# A minibinder against a Chroococcidiopsis methyltransferase

The binder covers a surface near the C-terminus of methyltransferase type 11 from Chroococcidiopsis, where a helix turns through a short loop into a β-strand. Small and polar side chains line the helix, while the strand mixes hydrophobic and charged ones. All structures and binding outcomes described here are computed, and none has been measured.

Target sequence: MTIEYPFWLDYKTWSTPRWKCSIARRGLSMPMKVAVKYGVVKPSSLLLDFGCGRGEDLEHLQKLDISCVGFDPYWKYDLALLQPTDCISCIYVINTIESAIERTEVLQYCWELTRRSLVVAVRTDGRGERLTSIGTYQKYYSQAEFSSFIAQSLGVVRVEFPKPGVAFIHKK

Starting minibinder, 65 residues: MKEISDEIHEELVEFASKLEYELDKIKVIVRLKHKGMYLLIPLSDEDFEEFKKKFPDVDIEVEKV

Computed backbone of the complex, before any changes:
Amino acid sequence: MTIEYPFWLDYKTWSTPRWKCSIARRGLSMPMKVAVKYGVVKPSSLLLDFGCGRGEDLEHLQKLDISCVGFDPYWKYDLALLQPTDCISCIYVINTIESAIERTEVLQYCWELTRRSLVVAVRTDGRGERLTSIGTYQKYYSQAEFSSFIAQSLGVVRVEFPKPGVAFIHKK
Amino acid sequence: MKEISDEIHEELVEFASKLEYELDKIKVIVRLKHKGMYLLIPLSDEDFEEFKKKFPDVDIEVEKV
């Protein structure tokens, strides 16, 4: 039986250059720091960082002795890494996606692979959506939009909102 | 907001399991608290009316979509 992957895992299908949203960063992203602080991301569990960009969160997690791997359609394309995993992060991925249907499909895909907890983060530091001067798409979320997006995409869920634009979604 | 009991939580999960989701028909998100977490239940207007009939005394927050 052949495993069929969603078309949007092939970056050549993207209508905007989402890889340009990956910016070099010192230290863990805010959502990942919060996930570590709350124990959702921890040494005893493997993390799959979906949409890991250049891998900067992964570098810092490894220094904390956290077992982690990363997948990115542009920066680290290895489909073998897309396996059921205790904890999955999808940090600042959704807000770069132009299609509302695709945003839902990405969240659903990550959720299907999640065994225990899914960490999701989106941009809240603006309003609406825009096409930037370098051609990337940005969608900003209010907390209500973010909560609604999660529930509409996944159905009935148990969730924590530790910070604006950050959600921990739990399988049980 | 007041947390729901385990018994009410089980009833809510069963209620939700019978729903047929159609993304474009979701009009409200009901939010409840159970064991320190939020339970989010997306509902159409019709399902929300049924929800209110079955669970009139449950402490909820409602977000319109």

The binder's second strand pairs with the target strand, Tyr38 and Leu40 forming backbone hydrogen bonds to target Val159 and Val157, respectively. Its first and third strands meet the target helix. Mutations are always in the binder, and each candidate is built from and compared with the working design, the best so far.

## The charged patch and the target helix

Once Met37Glu is made, the predicted interaction with the target is undermined. Met37, on the binder's second strand, lies against target Arg158, Glu160 and His170. Glutamate gains a salt bridge to the arginine, but loses the histidine contact and brings its charge close to target Glu160. Repulsion and lost packing probably outweigh the new pairing.

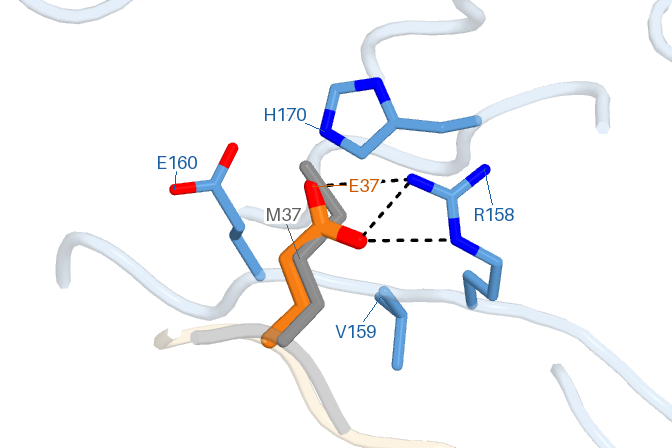
Met37Glu, with the old side chain in gray, the new one in orange, and target Arg158, Val159, Glu160 and His170 in blue. Here and below, any dashes link polar atoms that lie close in one sampled model; the discussion ignores those that don't recur across predictions.

Glu63Ile appears to improve predicted binding. Both side chains reach from the third strand to target Ala144, but a hydrocarbon plausibly suits that methyl group better than a carboxylate does. Binder Leu40 also gains contact with target Ser147. This candidate becomes the working design.

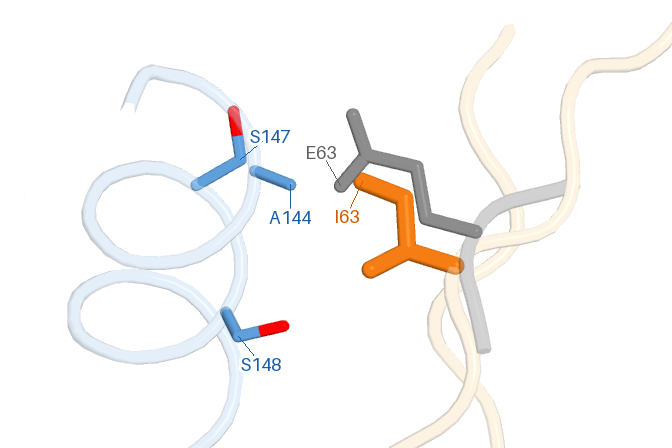
Glu63Ile beside target Ala144, Ser147 and Ser148.

## The paired strands and their surroundings

Leu40Ile renders the modelled binder far less sticky toward the target. Besides its backbone bond, the leucine nestles among target Ser147, Ala151, Val157 and Val159; with isoleucine, the binder cannot be placed reliably. Since the two residues are isomers, shape is the likely cause: branching next to the backbone may not fit here.

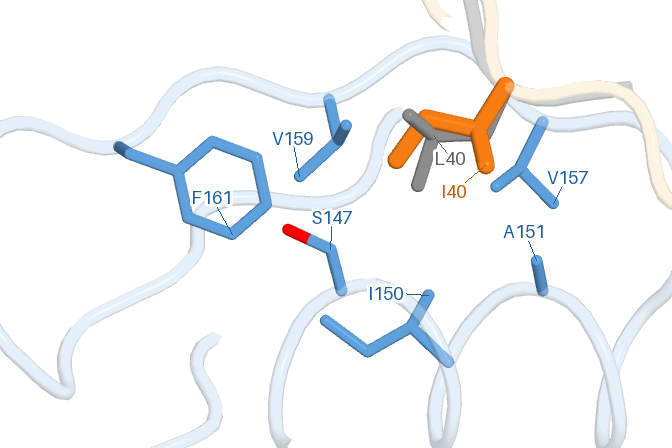
Leu40Ile among target Ser147, Ile150, Ala151, Val157, Val159 and Phe161.

Once Ile29Trp and Ile41Phe are made together, the computed interaction is severely weakened. Binder Ile29, on the first strand, rests on target Ser148 and Ala151, and binder Ile41, on the second, meets target Val156. The candidate has no dependable bound arrangement. Aromatic rings may be too bulky, though neither mutation can be blamed separately.

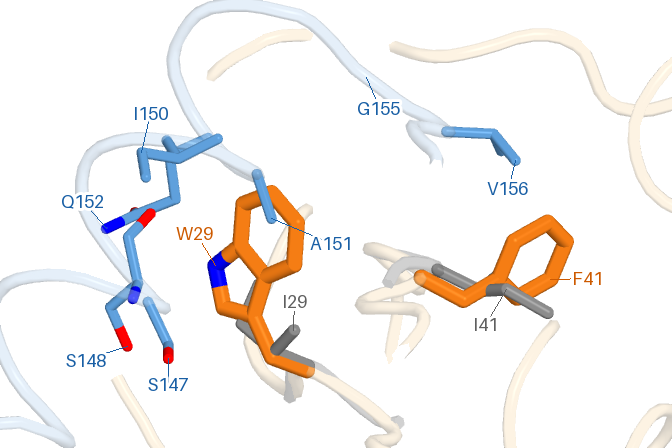
Ile29Trp and Ile41Phe, laid onto the earlier design's pose, near target Ser148, Ala151 and Val156.

Leu40Ile with Pro42Glu appears to impair predicted binding greatly. Binder Pro42 ordinarily sits against target Ala151, Gly155 and Val156, extending the patch that Leu40 covers, and the candidate's position on the target is uncertain. Leu40Ile alone does comparable harm, so the glutamate's own effect is unknown.

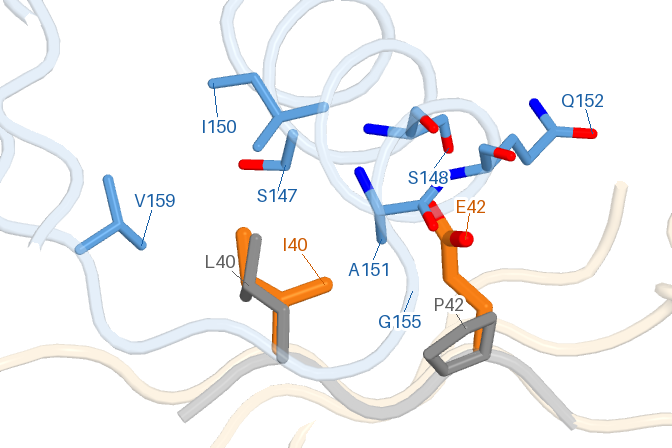
Leu40Ile and Pro42Glu, laid onto the earlier design's pose, near target Ala151, Gly155 and Val159.

Leu39Lys is predicted to make the binder much less sticky. This second-strand leucine only grazes target Val156, Val157 and Arg158, yet no convincing complex emerges with lysine. Such light contacts do not explain the loss; perhaps the leucine supports the binder's own fold.

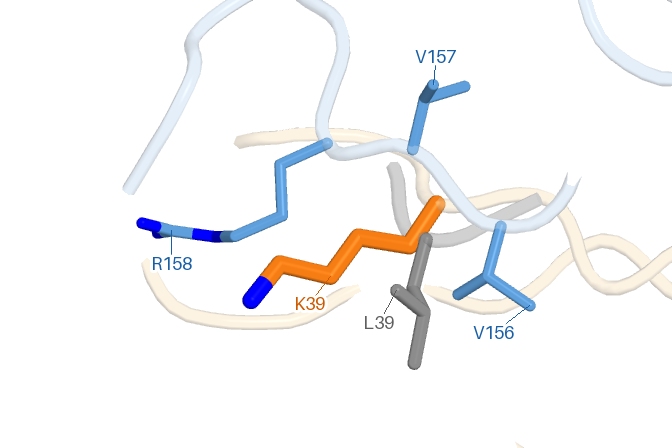
Leu39Lys, laid onto the earlier design's pose, beside target Val156, Val157 and Arg158.

With Leu39Met, the predicted interaction is roughly preserved. Methionine settles against target Val156, while binder Ala16 loses its contact with that residue. A long, uncharged side chain seems an adequate substitute, but the working design keeps leucine.

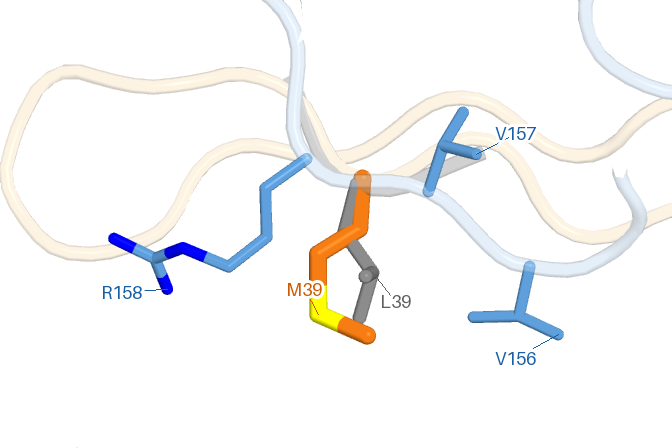
Leu39Met beside target Val156, Val157 and Arg158.

His9Phe with Tyr38Lys appears to impair computed binding severely. His9, on the binder's first helix, just brushes target Arg158, whereas Tyr38 bonds to the target strand and leans on target Phe161. The candidate finds no well-defined placement. Lysine may be a poor partner for that aromatic ring, but its effect is not isolated.

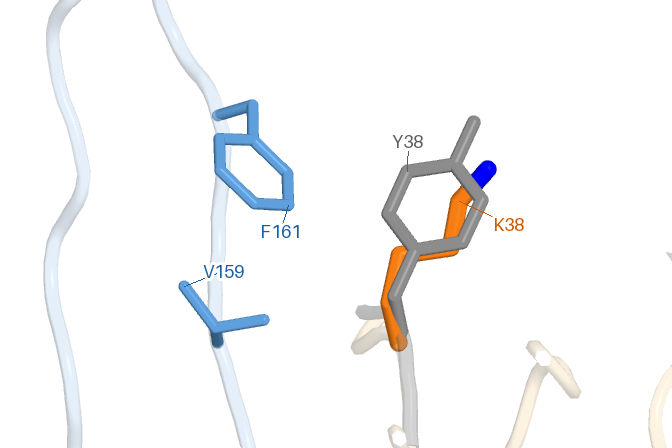
Tyr38Lys beside target Val159 and Phe161.

Ile26Asn and Tyr38Leu together render the modelled binder stickier. In a binder loop, Ile26 scarcely reaches target Gln152, whereas Asn26 makes a backbone hydrogen bond to it. Binder Leu38 keeps both the backbone bond to target Val159 and the packing against target Phe161, so neither requires an aromatic ring. This comparison cannot apportion the gain, and both mutations enter the working design.

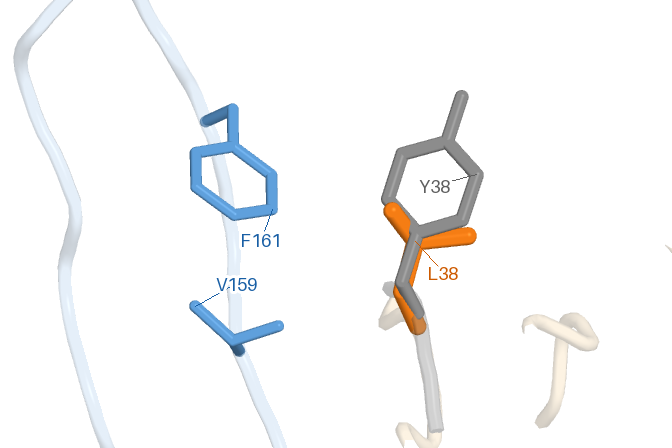
Tyr38Leu beside target Val159 and Phe161.

## The outlying surface and the neighbourhood of target Arg158

Once Glu50Lys is made, the computed interaction stays about the same. Neither residue, on the binder's second helix, makes lasting contact with the target, which probably explains why reversing the charge matters so little. The mutation is not retained.

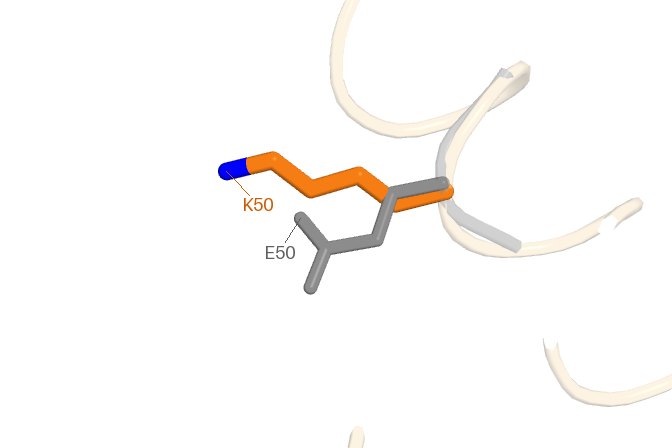
Glu50Lys, with no target residue close enough to be drawn.

His9Phe with Met37Glu appears to impair predicted binding. Binder Phe9 now presses against target Arg158, which histidine hardly reached. Binder Glu37 again pairs with that arginine, approaches the like charge of target Glu160 and loses target His170. The result resembles Met37Glu alone, suggesting that the added aromatic contact does not compensate.

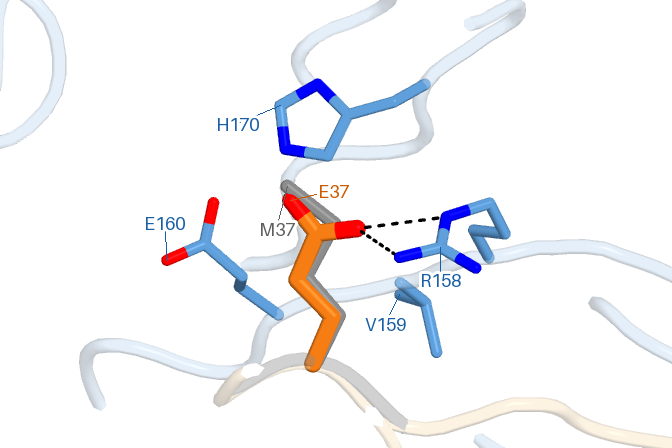
Met37Glu beside target Arg158, Val159, Glu160 and His170.

Leu39Ala leaves the binder far less sticky in the prediction. In the current working design Leu39 packs against target Val156; alanine merely skims target Val157. Binder His34 loses its hydrogen bonding to target Arg158, although binder Leu40 gains contact with target Ser147 and Ile150. Taken with lysine and methionine, this suggests that position 39 needs both bulk and hydrophobicity.

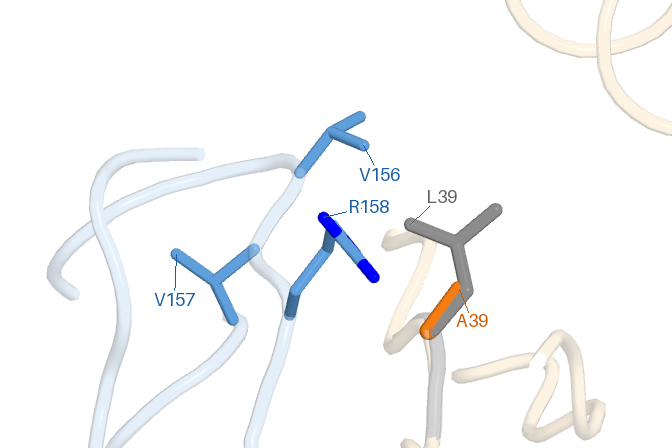
Leu39Ala beside target Val156, Val157 and Arg158.

## From the helix end through the loop to the strand

Once Val65His is made, the modelled interaction is weakened. The binder's terminal valine touches target Gln152, whereas histidine lies against target Ser148, and binder Leu38 gains packing with target Val159. The exchange seems unfavorable, although the contacts do not clearly show why.

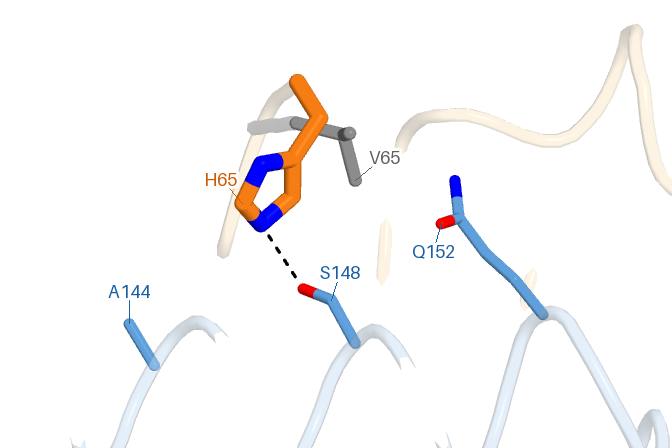
Val65His near target Ala144, Ser148 and Gln152.

Glu22Gln with the reversion Asn26Ile appears to have little effect on predicted binding. Binder loop position 22 has no persistent target contact before or after. Ile26 gives up the hydrogen bond to target Gln152, and binder Tyr21 loses its bond to that residue's backbone. These bonds seem dispensable, which points tentatively to Tyr38Leu as the source of the earlier gain. The working design is unchanged.

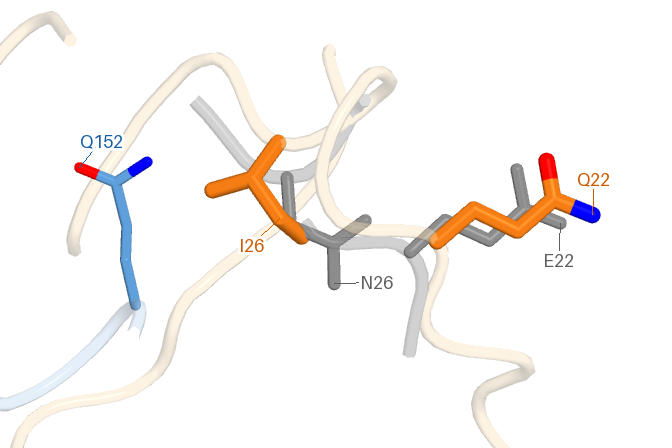
Asn26Ile and Glu22Gln, with target Gln152.

Pro42Asn is expected to render the binder much less sticky. Asparagine keeps contact with target Ala151 and Gly155 and adds a backbone hydrogen bond to the latter, but trades target Val156 for Gln152. Elsewhere, binder Leu23 shifts from target Gln152 to Thr104, and binder Ala16 regains target Val156. Binder Arg31 loses its hydrogen bond to target Ser147, and binder His34 its backbone bond to target Arg158. Such scattered changes suggest that proline's rigid ring helps seat the whole binder.

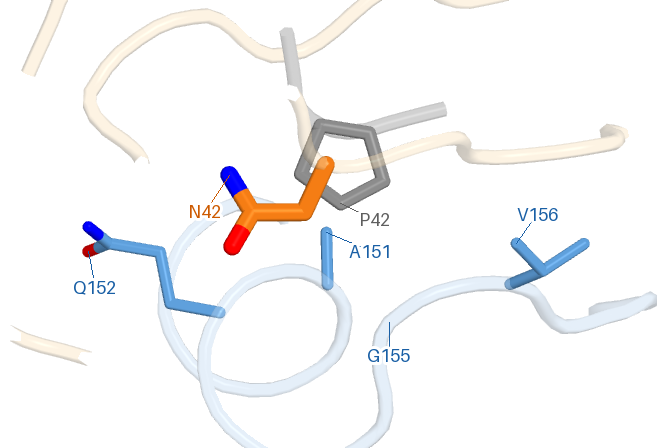
Pro42Asn among target Ala151, Gln152, Gly155 and Val156.

Once Ala16Val and Pro42Gly are made, the predicted interaction is badly undermined. Ala16, on the binder's first helix, has only glancing contact with target Val156, while Pro42 fits against target Ala151, Gly155 and Val156. No trustworthy binding geometry remains. Glycine's flexibility would fit a need for proline, but crowding by valine cannot be excluded.

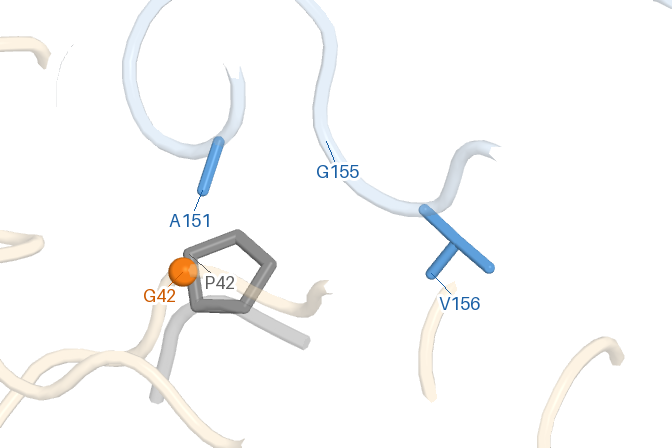
Pro42Gly beside target Ala151, Gly155 and Val156.

Asn26Ile with Leu38Ala appears to impair computed binding. Binder Ala38 keeps the backbone bond to target Val159 but no longer reaches target Phe161. Hydrogen bonds from binder positions 21 and 26 to target Gln152 disappear, as does that from binder Arg31 to target Ser147. Because Asn26Ile is tolerated alongside Glu22Gln, the shortened side chain at position 38 is the likelier cause.

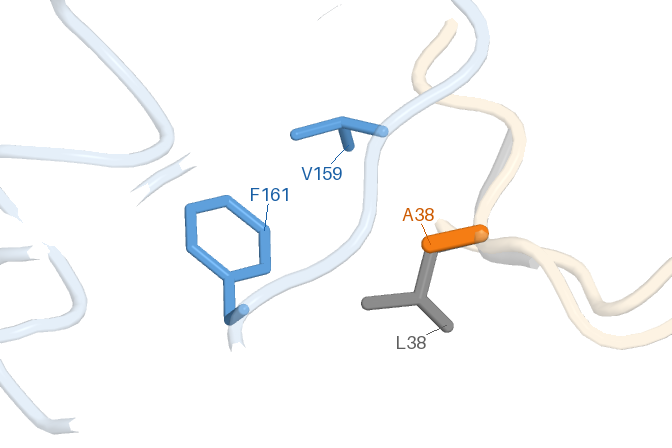
Leu38Ala beside target Val159 and Phe161.

## The interface as a whole

The best design overall carries Ile26Asn, Tyr38Leu and Glu63Ile. It is predicted to bind better than the starting design, and its interface is modelled with moderate confidence.

Final sequence: MKEISDEIHEELVEFASKLEYELDKNKVIVRLKHKGMLLLIPLSDEDFEEFKKKFPDVDIEVIKV

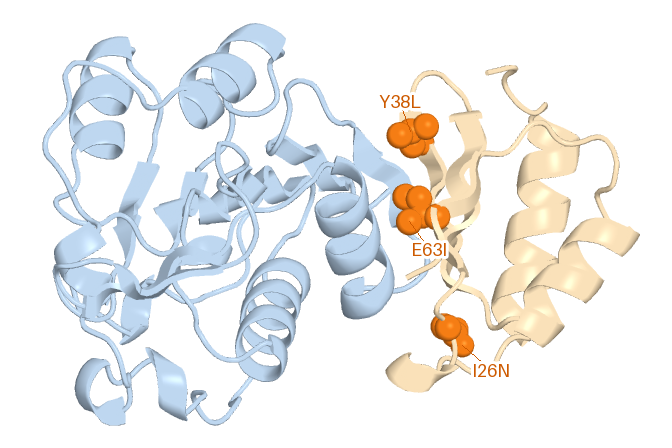
The final complex, with the target in pale blue, the binder in pale orange, and the side chains that differ from the start as orange spheres.

The predictions favor a binder strand that pairs with target Val157 and Val159 and carries nonpolar side chains of particular shapes. On the binder, they prefer leucine over isoleucine at 40, proline at 42, leucine or methionine at 39, and a residue at 38, such as leucine, long enough to reach target Phe161. Around this core, they favor methionine at 37 against the target's mixed charges, isoleucine at 63 against target Ala144, and valine over histidine at 65. Binder positions 22, 26 and 50 seem more permissive.

The same predictions argue against glutamate at binder positions 37 and 63, against lysine or alanine at 39 and probably at 38, and against placing large aromatic residues at 29 and 41 together. On this surface, a new salt bridge or hydrogen bond is not expected to repay the loss of well-fitted hydrophobic packing.